# Side-chain swaps in a minibinder against a MoaD/ThiS family protein

The binder covers a surface of a MoaD/ThiS family protein where strands and loops meet short helical segments, mixing nonpolar side chains with polar groups.

Target sequence: MMFGRDVMEVRFHGKDVDITVNMEPGSTVRRALEQANIMPSMVIVSYEGTVLPHSTPLQQNVELLVTTISSGG

Starting design, a 90-residue minibinder: SKKRKKLIKQLMVLLQNYIEEAGYMSPEKARKGFLKRVRVLGKVEGVSPKLLKKYVNAAKKFLKKYPDVEELRKLPLEDAKKEFEDFANQ

Here is the predicted structure of the unmutated complex.
């Protein structure tokens, strides 16, 4: 039994990515990317077809699409 | 069109990410990341090569206008986004 714990699951999925991290509600996309060991500067994050600012606060369990930037682009 | 308007809104989000990243890494790295993201977003959204070149050029023109990112960070974010939108619509 886990008392006082308040977590949300953030799932990053994409072509070569499928990583879920536990975050405190109110954590940003950037913070969650860092927790997942994904470099924020190397990705575009989308929710239901809409690009999100990395500073977006997240409040509940969410699945986010990650699109990686190719080198040389 | 609705697709073009949605895409320009997303390009404005990429600008926001650039401005914020310049506080976490060298401005040159952040600049390169911004241009790469504009190219990737255009490809993912399936825009024509001509339109993609237009948006990349708009991003390059905007970056030339604000070579010192600290001047850009002094603007209200929404003003910076609107100015970039104007470049993208030229």

The binder's first helix lies along the target loop from Val51 to Ser55, and its second helix crosses target Ile44 and Ile69. Nothing here is measured at the bench: structures and binding outcomes alike come from computation. Each variant is made from, and compared with, the best design so far, called the incumbent.

## V40N

Q: Binder Val40, in helix 2, rests against target Ile44 and Ile69. How does asparagine fare there?

A: The variant ranks lower and is dropped. Asn40 touches Ile69 but not Ile44, and binder Gln10 moves its hydrogen bond from the backbone of target Val51 to that of Gly49. A polar amide probably suits the isoleucines poorly, despite new contacts from binder Lys43 and Val44.

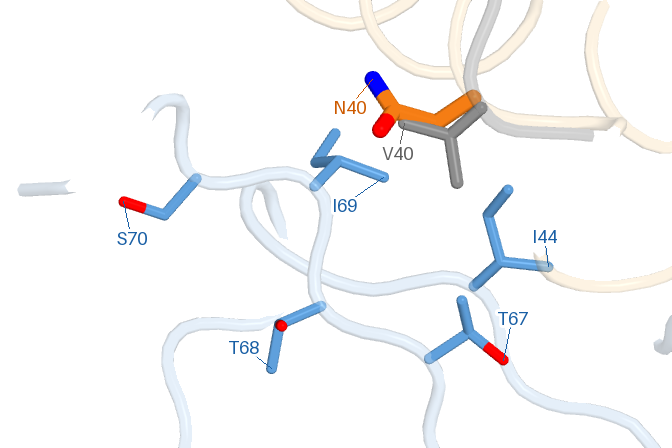
V40N beside target Ile44 and Ile69, with the old side chain gray, the new one orange and target residues blue. Dashes in these pictures mark polar contacts in a single prediction; the description keeps to bonds found in a majority of the models.

## Q16F+E21P

Q: In binder helix 1, Gln16 touches target Pro53 and hydrogen-bonds to Ser55, while binder Glu21 touches target Ser41. What if they become phenylalanine and proline?

A: Predicted binding is greatly reduced, and the incumbent stays. The variant cannot be placed reliably on the target. Phenylalanine cannot make glutamine's hydrogen bond and proline may distort the helix, but the two effects are not separated here.

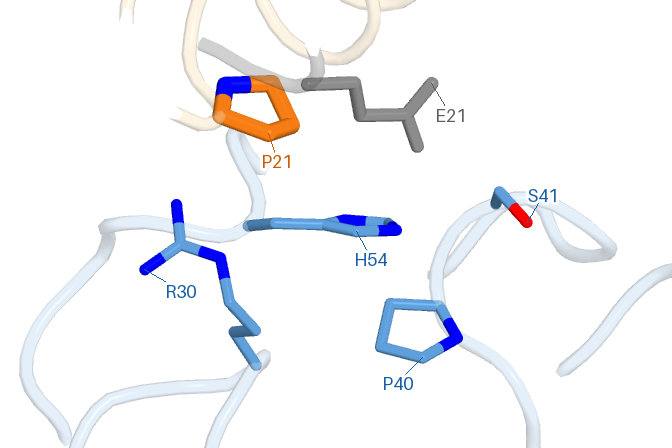
E21P with target Arg30, Pro40, Ser41 and His54.

## R39Y

Q: Binder Arg39, in helix 2, has no lasting contact with the target. What does tyrosine do in its place?

A: The variant ranks about level with the incumbent, so the swap is not carried forward. Tyr39 finds no stable partner either, which suggests that this side chain contributes little directly to the interface.

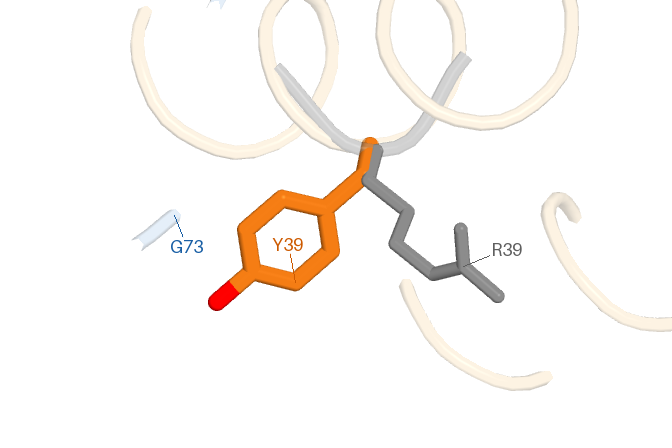
R39Y shown with target Gly73.

## N17E+E21Q

Q: Asn17, in binder helix 1, lies against target His54 and hydrogen-bonds to its backbone, and binder Glu21 touches target Ser41. How do glutamate at 17 and glutamine at 21 compare?

A: This is a far poorer predicted binder and is discarded. No dependable bound arrangement emerges. Glutamate is longer than asparagine and, when charged, cannot donate a hydrogen bond, so it may break the link to His54. The swap at 21 could also contribute.

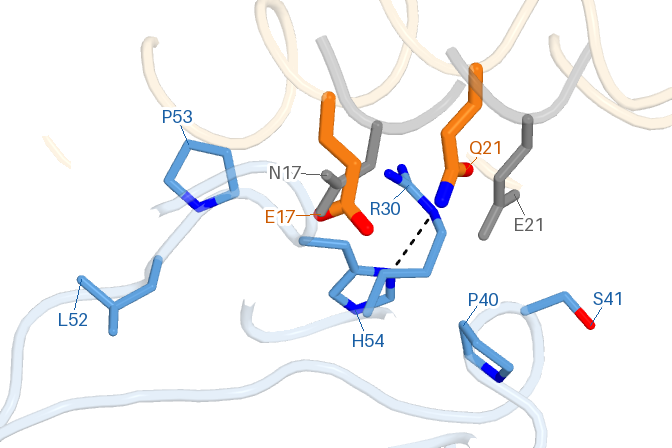
N17E+E21Q near target Arg30, Ser41, Pro53 and His54.

## E20A

Q: Binder Glu20, in helix 1, forms a hydrogen bond with target Ser55. What follows from trimming it to alanine?

A: The variant is predicted to bind more weakly, so glutamate remains. Ala20 has no consistent contact with the target, and the missing hydrogen bond is the likely cost.

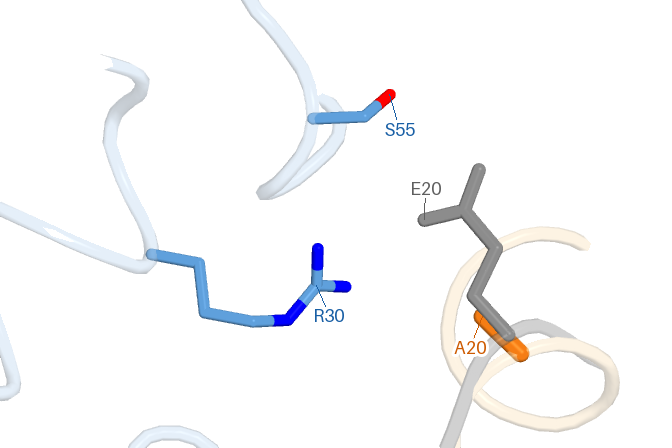
E20A with target Arg30 and Ser55.

## V40Y

Q: What happens when tyrosine replaces binder Val40, which sits on target Ile44 and Ile69?

A: It ranks far lower and is set aside. Tyr40 contacts target Thr67 and Ile69 but leaves Ile44, and binder Gln10 loses its hydrogen bond to the target Val51 backbone. The ring seems too large for valine's niche and may displace the binder.

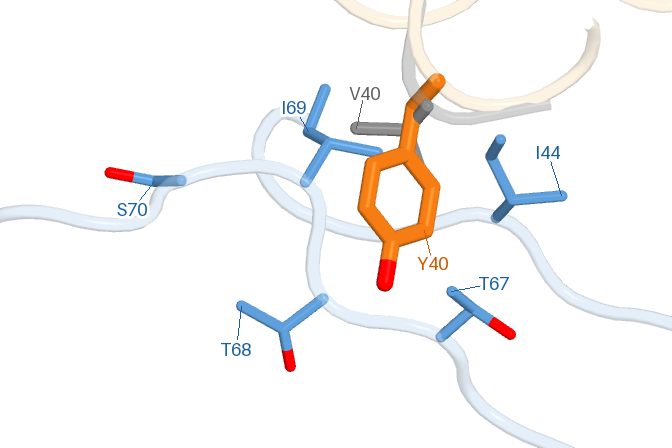
V40Y among target Ile44, Thr67 and Ile69.

## V40A

Q: Alanine is nonpolar and smaller than valine. How does it serve in place of binder Val40, against target Ile44 and Ile69?

A: The swap is predicted to be severely damaging, and valine stays. Ala40 only grazes the isoleucines, while binder Gln10 shifts its backbone hydrogen bond from target Val51 to Gly49. A lone methyl group probably leaves the space underfilled.

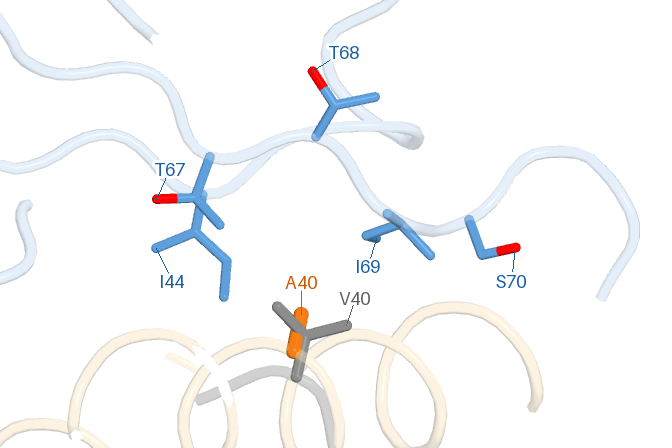
V40A next to target Ile44 and Ile69.

## R39G

Q: Binder Arg39 makes no persistent target contact from helix 2. What if it becomes glycine?

A: Predicted binding is reduced, and the incumbent holds. Gly39 also lacks a partner, but its neighbour Val40 loses touch with target Ile44, and binder Gln10 gains a hydrogen bond to the target Gly49 backbone. Since tyrosine is tolerated here, glycine's tendency to loosen helices is a likelier cause than the lost charge.

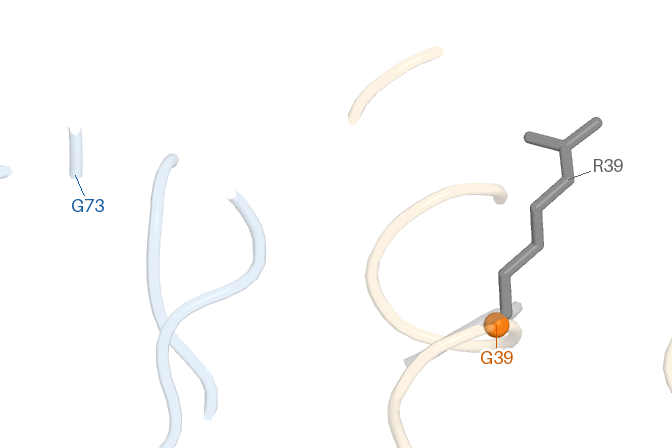
R39G shown with target Gly73.

## V40F

Q: Phenylalanine offers tyrosine's ring without the hydroxyl. How does it compare with binder Val40, which touches target Ile44 and Ile69?

A: The variant is predicted to bind much more weakly and is dropped. Its position on the target is uncertain. Taken with asparagine, tyrosine and alanine, this suggests that the site needs both nonpolar character and roughly valine's size.

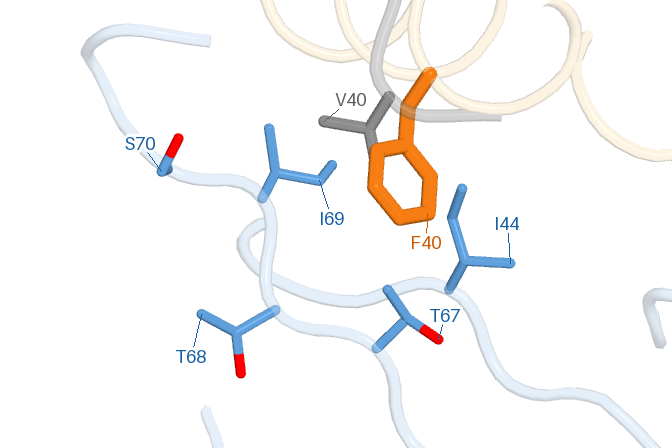
V40F with target Ile44, Thr67 and Ile69.

## E21W

Q: Binder Glu21 reaches from helix 1 to target Ser41. What is the effect of tryptophan?

A: The result is a much poorer predicted binder, so glutamate is retained. There is no trustworthy complex from which to read contacts. A bulky indole may fit badly on this polar patch, and the negative charge is lost too.

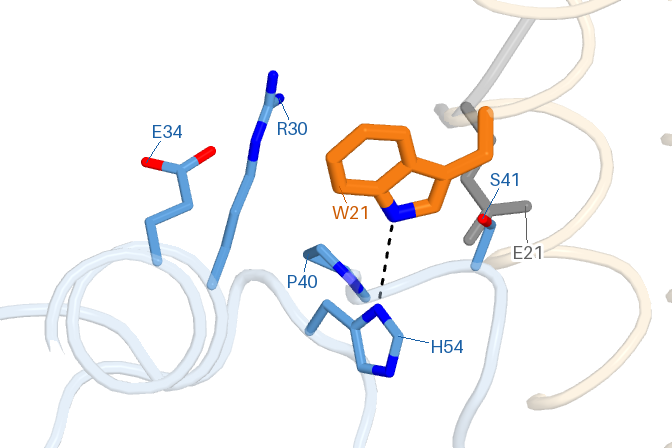
E21W near target Arg30, Glu34, Ser41 and His54.

## V13A

Q: Binder Val13, in helix 1, presses on target Val51, Leu52 and Pro53. How does alanine fare?

A: It ranks higher, and the V13A variant becomes the incumbent. Ala13 still touches Val51 and Pro53 but no longer Leu52. The contacts alone do not explain the gain; perhaps a smaller side chain lets the helix settle more comfortably against the loop.

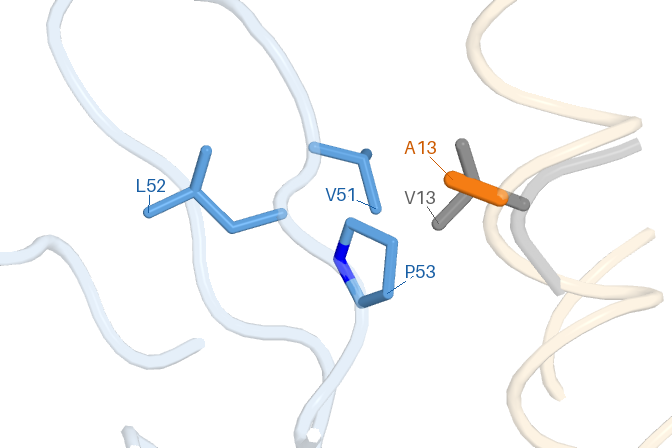
V13A against target Val51, Leu52 and Pro53.

## Y24R+F87L

Q: Binder Tyr24, in helix 1, leans on target Arg30, while binder Phe87, in helix 5, has no regular target contact. What comes of arginine at 24 and leucine at 87?

A: Predicted binding is improved, and both swaps join V13A in the incumbent. Arg24 lies against Arg30 despite their like charges. Binder Glu21 gains a salt bridge to Arg30 and contact with target His54, and binder Leu14 reaches target Val51, although binder Gln16 loses its hydrogen bond to target Ser55. The salt bridge may outweigh the repulsion, but neither swap can be credited alone.

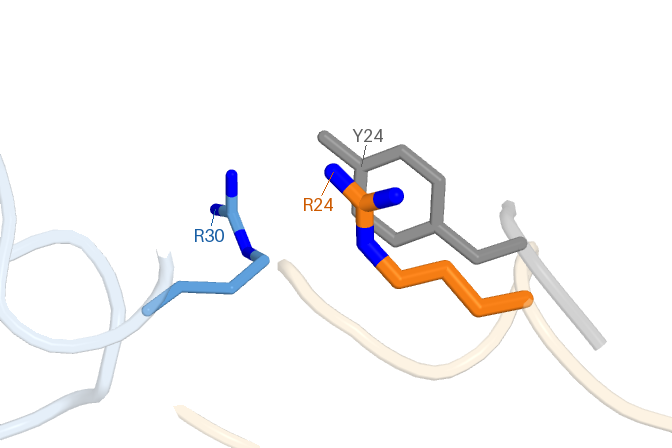
Y24R beside target Arg30.

## Q10L

Q: Binder Gln10, in helix 1, touches target Thr50 and Val51 and hydrogen-bonds to the Val51 backbone. What does leucine change?

A: The variant ranks far below the incumbent and is discarded. Leu10 still touches Val51, but its side chain cannot hydrogen-bond. Binder Leu14 loses target Ile44 and Val51, and binder Glu21 loses target His54, although binder Glu20 gains a salt bridge to target Arg30. Glutamine's bond probably helps hold the helix in register.

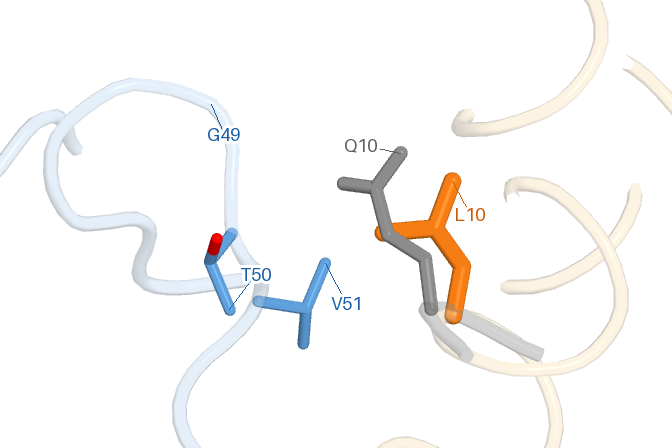
Q10L with target Gly49, Thr50 and Val51.

## K36Y+R37L

Q: In helix 2, binder Lys36 touches target Ile69. Binder Arg37 lies across target Ile44 and Ile69 and hydrogen-bonds to the backbone of Pro40, Ser41 and Val43. Suppose they become tyrosine and leucine: what happens?

A: The pair is predicted to be highly damaging and is not kept. No reliable placement is found. Leucine cannot reproduce arginine's hydrogen bonds, a plausible cause, though tyrosine's share is unknown.

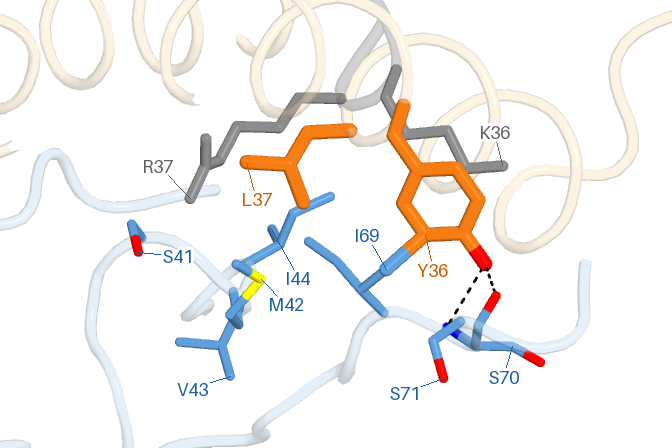
K36Y+R37L near target Ser41, Val43, Ile44 and Ile69.

## K36I

Q: What if binder Lys36, which rests on target Ile69, changes by itself to isoleucine?

A: Predicted binding is essentially unchanged, and the incumbent keeps lysine. Ile36 maintains the Ile69 contact, while binder Leu14 loses target Val51. A hydrocarbon surface appears sufficient at 36, which points toward R37L in the previous variant without clearing the bulkier tyrosine.

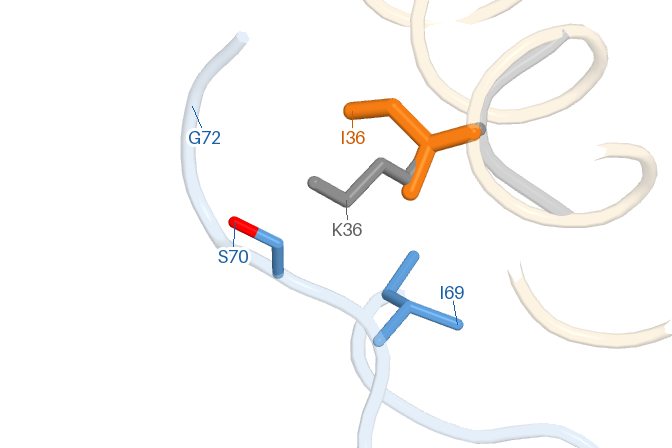
K36I beside target Ile69, Ser70 and Gly72.

## E20K+E21D

Q: Binder Glu20 hydrogen-bonds to target Ser55, and binder Glu21 touches target His54 and forms a salt bridge with Arg30. How do lysine at 20 and aspartate at 21 fare?

A: This variant is predicted to bind far more weakly, so both glutamates stay. Its bound position is unresolved. Lysine brings positive charge near Arg30, and the shorter aspartate may not reach far enough for the salt bridge; either could be responsible.

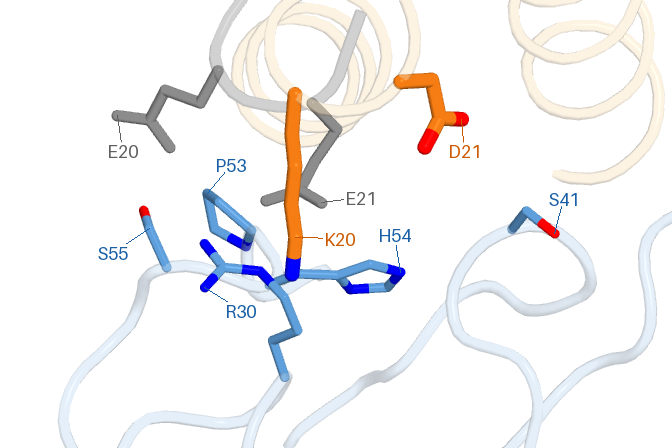
E20K+E21D laid onto the earlier design's pose, with target Arg30, His54 and Ser55.

## E21P

Q: With binder Glu21 paired to target Arg30 and touching His54, what does proline do as a single swap?

A: It ranks much lower and is dropped. Pro21 scarcely reaches Arg30, binder Arg24 parts from that residue, and binder Leu14 loses target Val51. Binder Lys6 and Gln16 gain contacts with target Thr50 and Ser55, respectively. Losing the carboxylate and straining helix 1 probably both count.

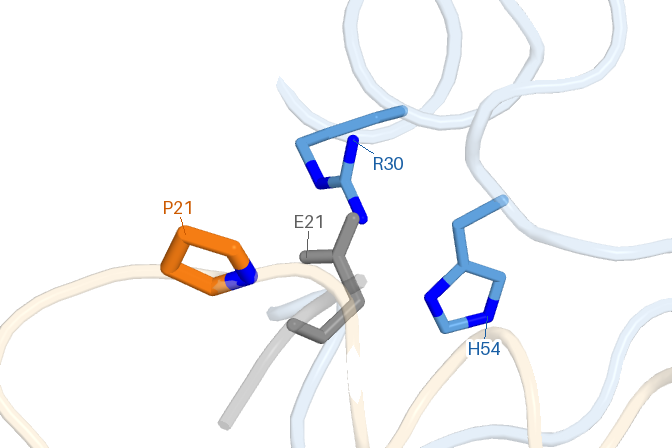
E21P with target Arg30 and His54.

## E20P+R37E

Q: Binder Glu20 bonds to target Ser55, while binder Arg37 bonds to the target backbone at Pro40, Ser41 and Val43 and touches Ile44 and Ile69. What about proline at 20 and glutamate at 37?

A: Predicted binding is sharply reduced, and the incumbent stands. The complex cannot be modelled with confidence. Proline may kink helix 1, and a carboxylate would face backbone carbonyl oxygens with no hydrogen to donate. Their contributions cannot be told apart.

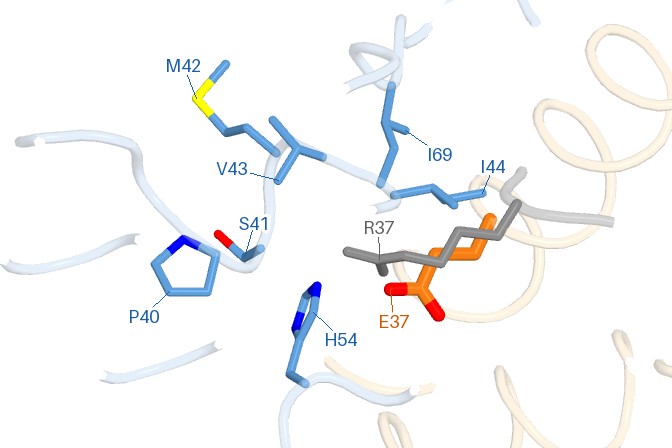
R37E near target Pro40, Ser41, Val43 and Ile44.

## V13A+Y24R+F87L

The best design overall carries V13A+Y24R+F87L. It ranks far higher than the starting design, and its interface is predicted with confidence.

Final sequence: SKKRKKLIKQLMALLQNYIEEAGRMSPEKARKGFLKRVRVLGKVEGVSPKLLKKYVNAAKKFLKKYPDVEELRKLPLEDAKKEFEDLANQ

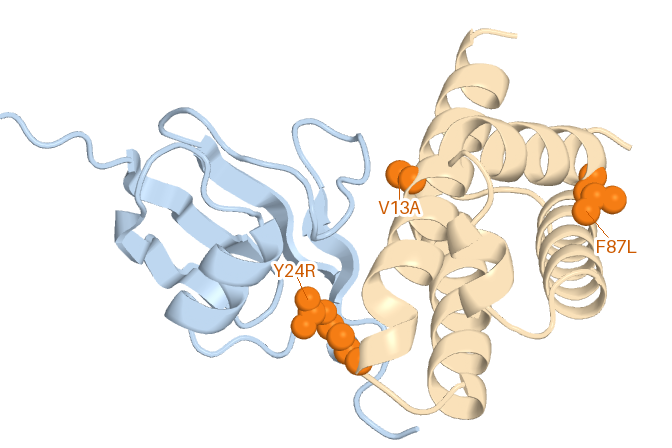
The final complex, with the target pale blue, the binder pale orange and the V13A+Y24R+F87L side chains as orange spheres.

## What this target wants from a binder

The predictions favor polar side chains that hydrogen-bond to the target's backbone: binder Gln10 to target Val51, binder Asn17 to target His54, and binder Arg37 to target Pro40, Ser41 and Val43. The evidence is most direct for Gln10, since the other two change only in paired swaps.

They also favor nonpolar side chains of closely matched size. Valine at binder position 40 suits target Ile44 and Ile69, alanine at binder 13 suits target Val51 and Pro53, and binder Leu14, never swapped, spans target Ile44 and Val51. Glutamates are preferred at binder 20 and 21, facing target Ser55 and Arg30. Binder Arg24 is supported only together with Leu87. There is more freedom at binder 36, which accepts isoleucine, and at 39, which accepts tyrosine.

Within the binder, the predictions argue against polar, tiny or aromatic residues at 40, leucine at 10, alanine at 20, tryptophan at 21, and proline or glycine at the helical positions tried.